Side-chain variants of a minibinder against a stress-response A/B barrel protein

The target is a stress-response A/B barrel domain-containing protein from Actinomycetes.

Target sequence: MSVLHNVLIRWAPETPAAHRDRARGIARGLAQRIVGIEWLVEGPSVSPEGLEDGFDYALSMSFTDEAARDNYLPHPAHQELVALFADGAIEKVVVYDLVA

Starting binder sequence: SLREKKERYKRLLIKFFARKTGLSEEDAEEFLEEIGLRIFMAYAESALRKMSSDEEIEEFAREFVEIYTGIGPDELRRRIEAFLRRKRRRRSQ

Modelled complex:
């Protein structure tokens, strides 16, 4: 069964656009570097409801199964992204995984 | 236990980061806490659960420090410098 991995980011106000772009570039490349990602989308909210609670970036991907999702977590490509999220760059992250 | 693995990983992150950057371990710990050590630990937990040896945990910590210090070295240097300036100001007050 596929696992949907959803990550919501609230950028810190002082995070430069160039830093956000670097993180987005790494995120867009994950599917090519990591086996088991079926699809990946990322970007800002386009919701008209205004209920983002300040979260202004989402990264969502589908893994073929739980094992693929589990192997992604320690993968060096994912760690590059984690490194860019840590540097005081984000105020908050929410991770929500579900079976699809 | 997972708690023991997490504590080992955390200590190794601090140790390797201090060595790589030239900071004392005390300064390295404080800096990492400011920038998101809690986030690093949260992301590491699932991988650590699967690891069965201290060597695996050590290599995982070393790999992360190499990645973190290498992905944006100029930005990291500037942030460390700012951290040290703030710390000196606090001591002088």
């Amino acid at each position: 069964m596929s696992v949907l991995h959803n990550v919501l980011i609230r950028w810190a106000p002082e995070t430069p656009a160039a830093h956000r772009d670097r993180a987005r570039g790494i995120a867009r490349g994950l599917a090519q570097r990591i086996v088991g990602i079926e699809w990946l989308v990322e970007g800002p909210s386009v919701s008209p409801e205004g209920l983002e609670d300040g979260f202004d970036y989402a990264l969502s991907m589908s893994f073929t199964d739980e094992a693929a999702r589990d192997n992604y977590l320690p993968h060096p490509a994912h760690q590059e992204l984690v490194a860019l999220f840590a540097d005081g760059a984000i105020e908050k992250v929410v991770v929500y995984d579900l079976v699809a | 236990s997972l708690r023991e693995k997490k504590e080992r990983y955390k200590r190794l992150l601090i140790k390797f980061f201090a060595r790589k950057t030239g900071l004392s371990e005390e300064d390295a710990e404080e800096f990492l806490e400011e920038i998101g050590l809690r986030i690093f630990m949260a992301y590491a937990e699932s991988a650590l659960r699967k690891m069965s040896s201290d060597e695996e945990i050590e290599e995982f910590a070393r790999e992360f420090v190499e990645i973190y210090t290498g992905i944006g070295p100029d930005e990291l240097r500037r942030r460390i410098e700012a951290f040290l300036r703030r710390k000196r100001r606090r001591r002088s007050q």

All structures and effects on binding described here are computed, and none is measured experimentally.

The first design carries F60V, in binder helix 4, where the phenylalanine rests against target P74 and Q79. The swap is predicted to impair binding. No reliable model of the complex emerges, so it is only an inference that valine is too short to replace the ring.

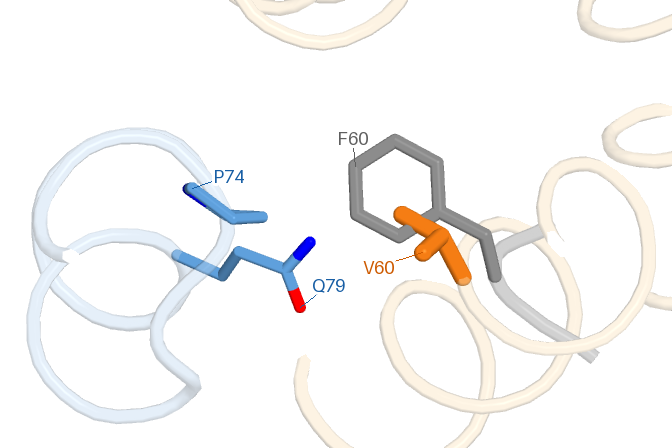
F60V beside target P74 and Q79, with the old side chain gray, the new one orange and target residues blue. Dashes in these pictures mark polar contacts in a single prediction; the text counts only contacts that most of the models share.

F60Y adds a hydroxyl to the same ring on target P74 and Q79. The change is predicted to be neutral, and the starting binder is retained. Tyrosine keeps both contacts, suggesting that the hydroxyl is tolerated but contributes little.

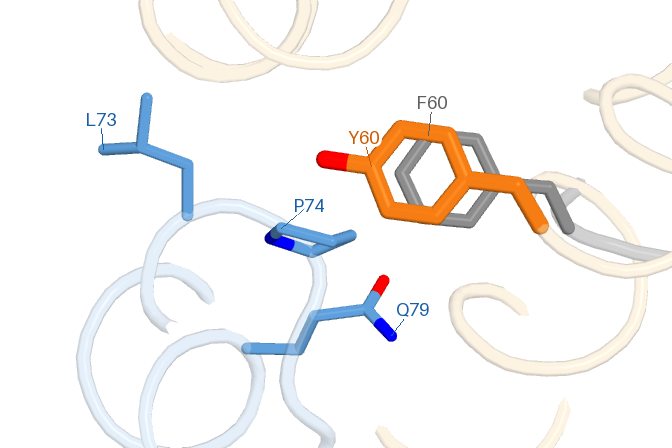
F60Y with target L73, P74 and Q79.

Y43G/Y68T replaces two binder tyrosines: Y43 in helix 3 touches target V82, while Y68 in helix 4 lies against target A83 and D87 and hydrogen-bonds to the latter. By the model, this design is far less likely to bind. It cannot be placed reliably on the target, and the effects of the two swaps cannot be separated.

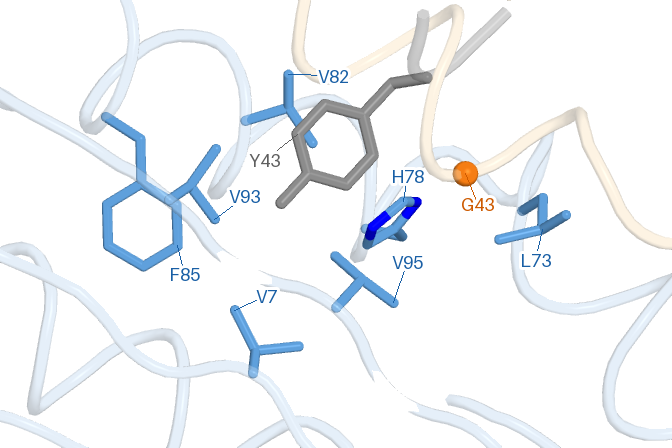
Y43G with target residues including V82, F85 and V93.

Y43F removes only the hydroxyl from the ring that meets target V82. It is predicted to improve binding and becomes the best design so far. Phenylalanine contacts target F85 and V93 as well as V82, probably because a wholly nonpolar ring settles more easily into this hydrophobic patch.

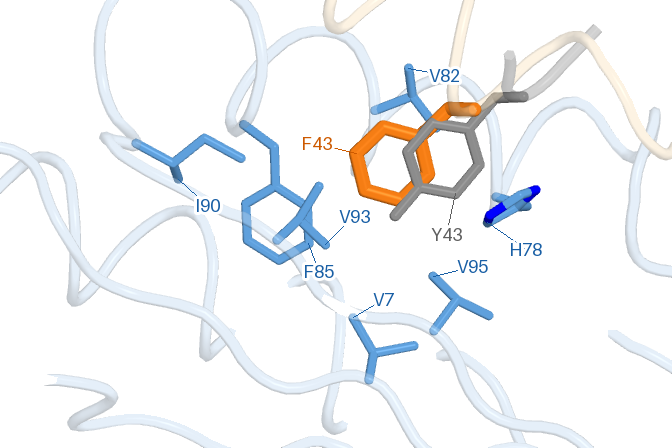
Y43F with target residues including V82, F85, I90 and V93.

With F43 in place, Y68T alone removes the ring on target A83 and D87 and its hydrogen bond to D87. The modelled interaction gets weaker. Threonine only grazes A83 and appears too short to bring its own hydroxyl to D87.

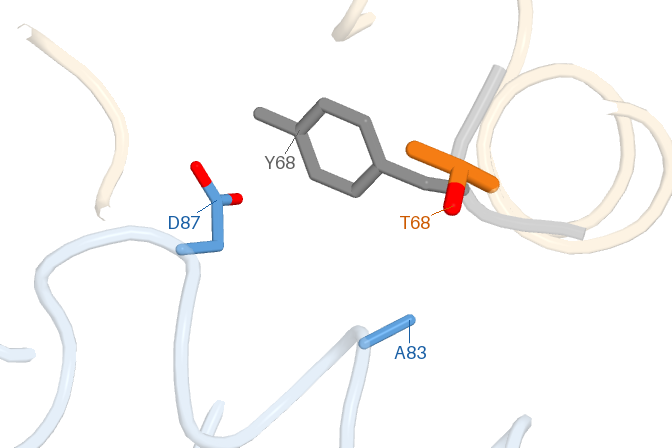
Y68T beside target A83 and D87.

E75R reverses the charge of a binder helix 5 residue that has no consistent target contact. The swap is expected to enhance affinity and is carried forward. Arginine leans on target H19, forms a salt bridge with target D87 and hydrogen-bonds to its backbone. Pairing with this acidic loop residue plausibly outweighs a lost contact between binder E63 and target P76.

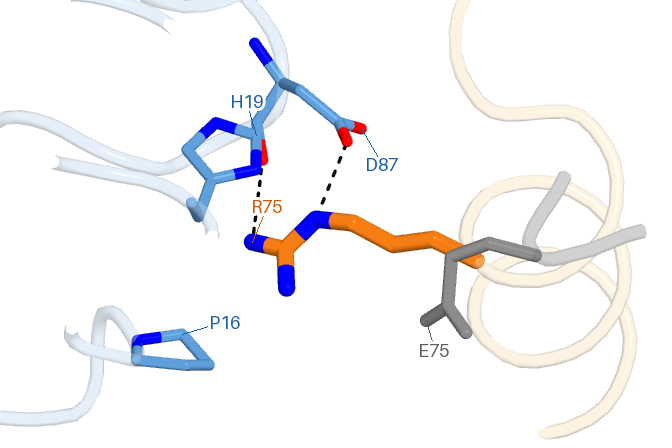
E75R with target P16, H19 and D87.

I35A shortens a binder helix 2 residue that, in the best design so far, only brushes target A86 and G88. Predicted binding is essentially unchanged, and isoleucine stays. Alanine makes a main-chain hydrogen bond with G88, an interaction that needs no particular side chain.

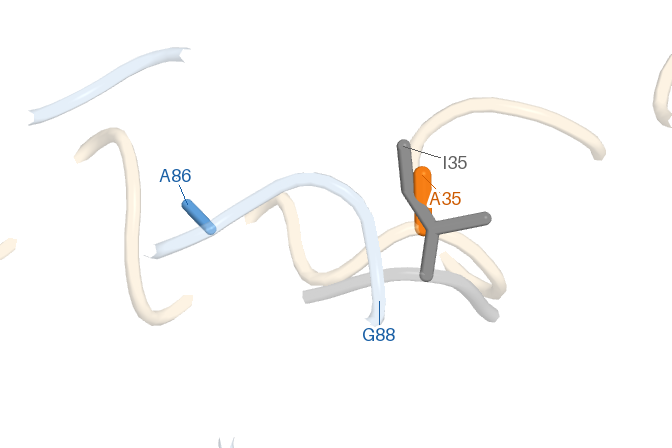
I35A near target A86 and G88.

F60V is next made in the Y43F/E75R background, again replacing the ring on target P74 and Q79. The modelled interaction becomes much weaker. Valine scarcely reaches either residue, binder A47 loses target L73 and P74, and binder R79 no longer packs against target D87. The ring may therefore help seat neighboring helices too.

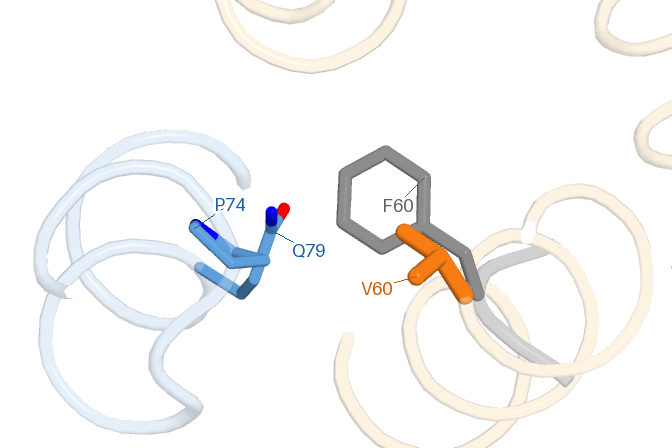
F60V with target P74 and Q79.

F60M puts a flexible, nonpolar chain in place of the ring on target P74 and Q79. It is predicted to be deleterious. Methionine keeps P74 but loses Q79, which suggests that a broad aromatic face is better at covering both.

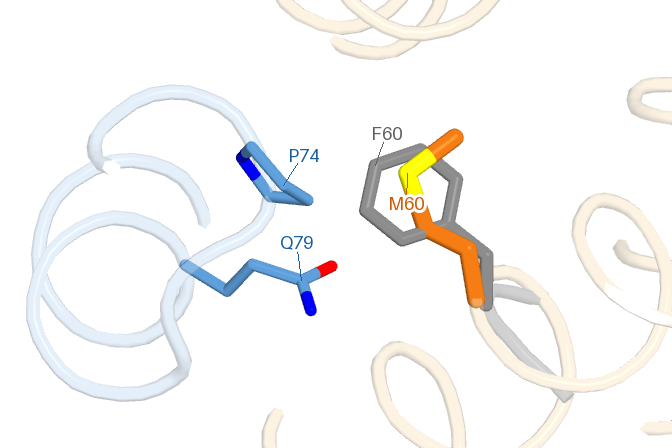
F60M beside target P74 and Q79.

S46G removes a small polar side chain in binder helix 3 that only skims target L73. Binding is predicted to improve greatly, making this the best design so far. Glycine is just as marginal against L73, and binder R79 loses its packing on target D87, so the contacts do not explain the gain.

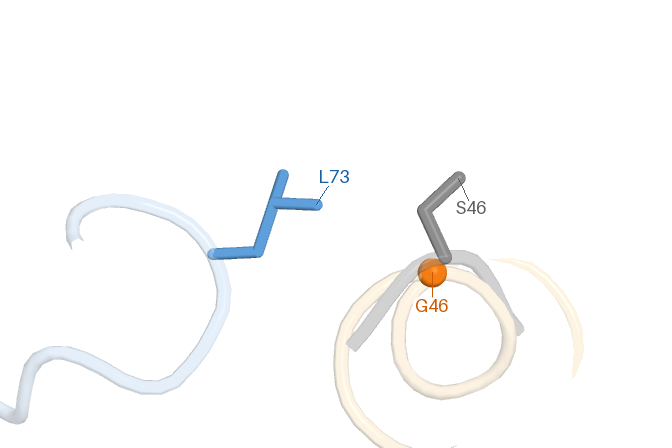
S46G next to target L73.

In the Y43F/S46G/E75R binder, F60T exchanges the ring on target P74 and Q79 for a short, polar side chain. This is expected to reduce affinity sharply. Threonine makes no lasting contact with the target, and like valine it probably lacks the reach.

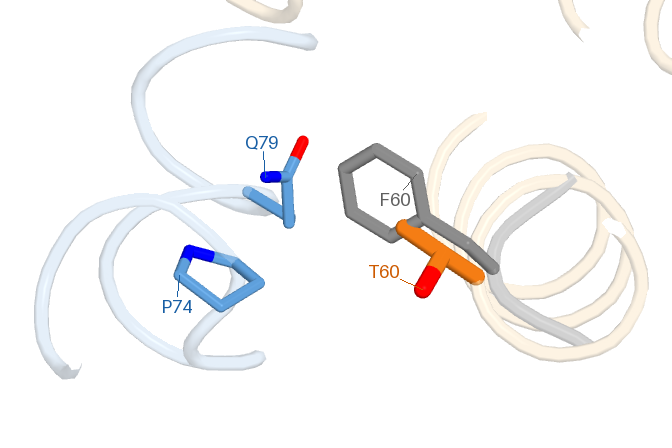
F60T with target P74 and Q79.

F43D introduces a carboxylate where the binder's ring meets target V82, F85 and V93. The design is less likely to bind, by the model. Aspartate retains only V82, and a short, charged group is presumably a poor match for this nonpolar surface.

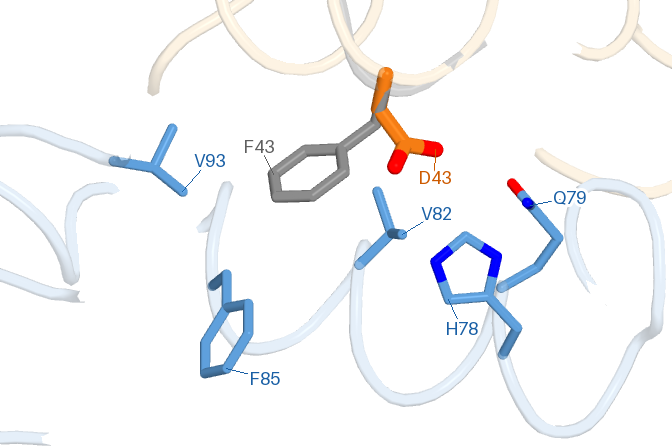
F43D among target H78, Q79, V82, F85 and V93.

R75Q neutralizes the binder arginine that touches target H19 and holds target D87 through a salt bridge and a hydrogen bond to its backbone. The swap is predicted to impair binding. Glutamine makes only glancing contact with either residue, although binder R79 regains its packing on D87. Together with the glutamate comparison, this points to a preference for a long, positive side chain.

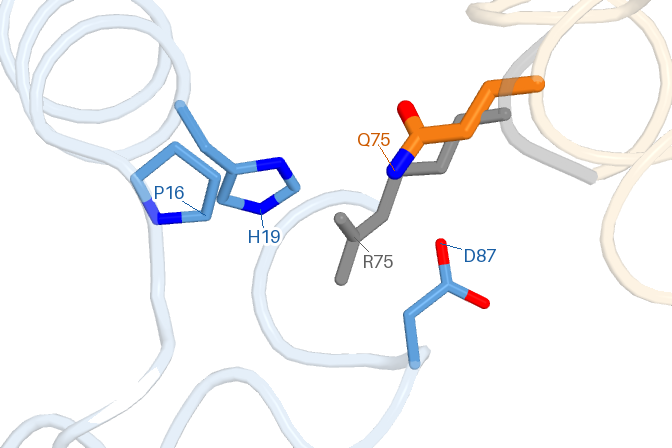
R75Q near target P16, H19 and D87.

I39M/F64M places methionines in binder helices 3 and 4, where I39 touches target A86 and I90, and F64 touches target Q79, V82 and A83. The pair is predicted to be beneficial, and both swaps are kept. M39 retains its partners, whereas M64 loses V82. Binder I35 and F40 gain contact with target D87 and binder F43 with target I90, while binder R75 loses its hydrogen bond to the D87 backbone. Flexible side chains may let the interface repack, but neither swap can be credited alone.

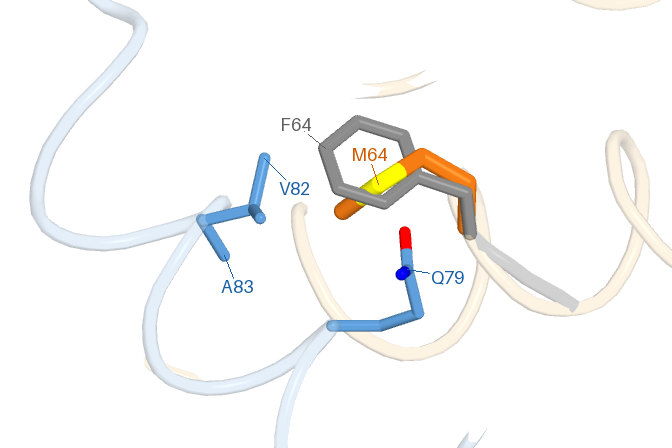
F64M beside target Q79, V82 and A83.

F43H substitutes a smaller, polar ring for the one now lying on target V82, F85, I90 and V93. The modelled interaction gets far weaker. The binder shifts, with H43 touching target L73, H78 and V82 and hydrogen-bonding to target Q79. Binder F40 gains target V82, and binder K50 and Y68 form hydrogen bonds to target N71 and Q79, respectively. However, binder I35 loses target D87 and G88, and binder M39 loses target A86. The new polar contacts apparently cannot replace the hydrophobic anchor and the hold on the loop.

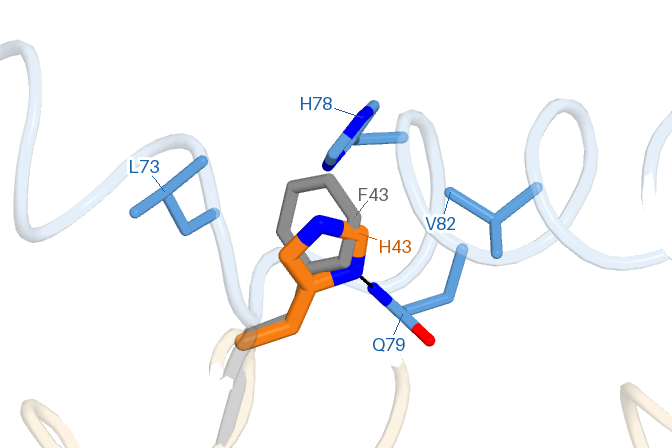
F43H with target L73, H78, Q79 and V82, the old binder superimposed on the new pose.

R79L replaces the binder helix 5 arginine that forms a salt bridge with target D87 and hydrogen-bonds to its backbone. It is predicted to be strongly deleterious. Leucine hardly meets D87, which also loses its contact with binder F40 and its hydrogen bond from binder Y68. The arginine probably helps organize several interactions around this aspartate.

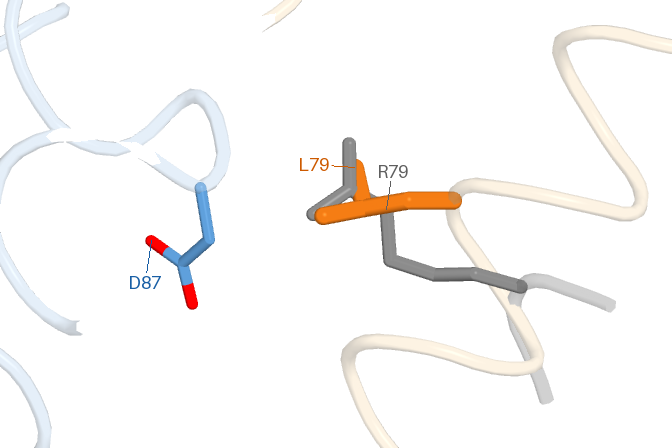
R79L next to target D87.

The best design overall is I39M/Y43F/S46G/F64M/E75R. Its interface is modelled with confidence, and it is predicted to be far more likely to bind than the starting binder.

Final binder sequence: SLREKKERYKRLLIKFFARKTGLSEEDAEEFLEEIGLRMFMAFAEGALRKMSSDEEIEEFAREMVEIYTGIGPDRLRRRIEAFLRRKRRRRSQ

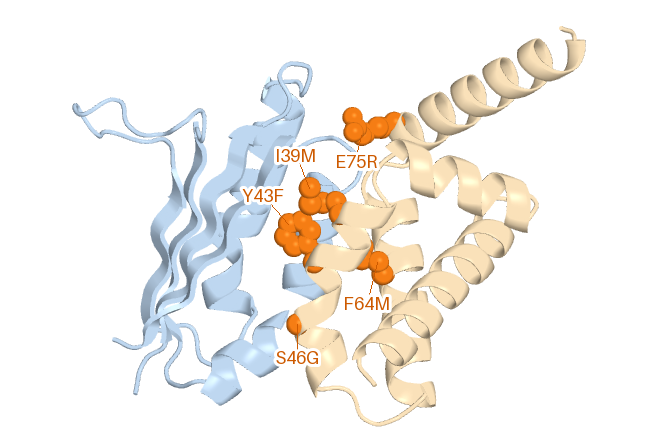
The final complex, with the target pale blue, the binder pale orange and side chains that differ from the start as orange spheres.

Against this target, the predictions favor two aromatic anchors on the binder: phenylalanine at 43, on the patch formed by target V82, F85, I90 and V93, and phenylalanine or tyrosine at 60, across target P74 and Q79. Around target D87, they favor arginines at binder positions 75 and 79 and a hydrogen-bonding tyrosine at 68. They also prefer glycine at binder position 46, for unclear reasons, and methionines at 39 and 64, tested only as a pair, while 35 accepts isoleucine or alanine. By the model, the binder changes to avoid are aspartate or histidine at 43, valine, threonine or methionine at 60, a short side chain at 68, and loss of the positive charge at 75 or 79.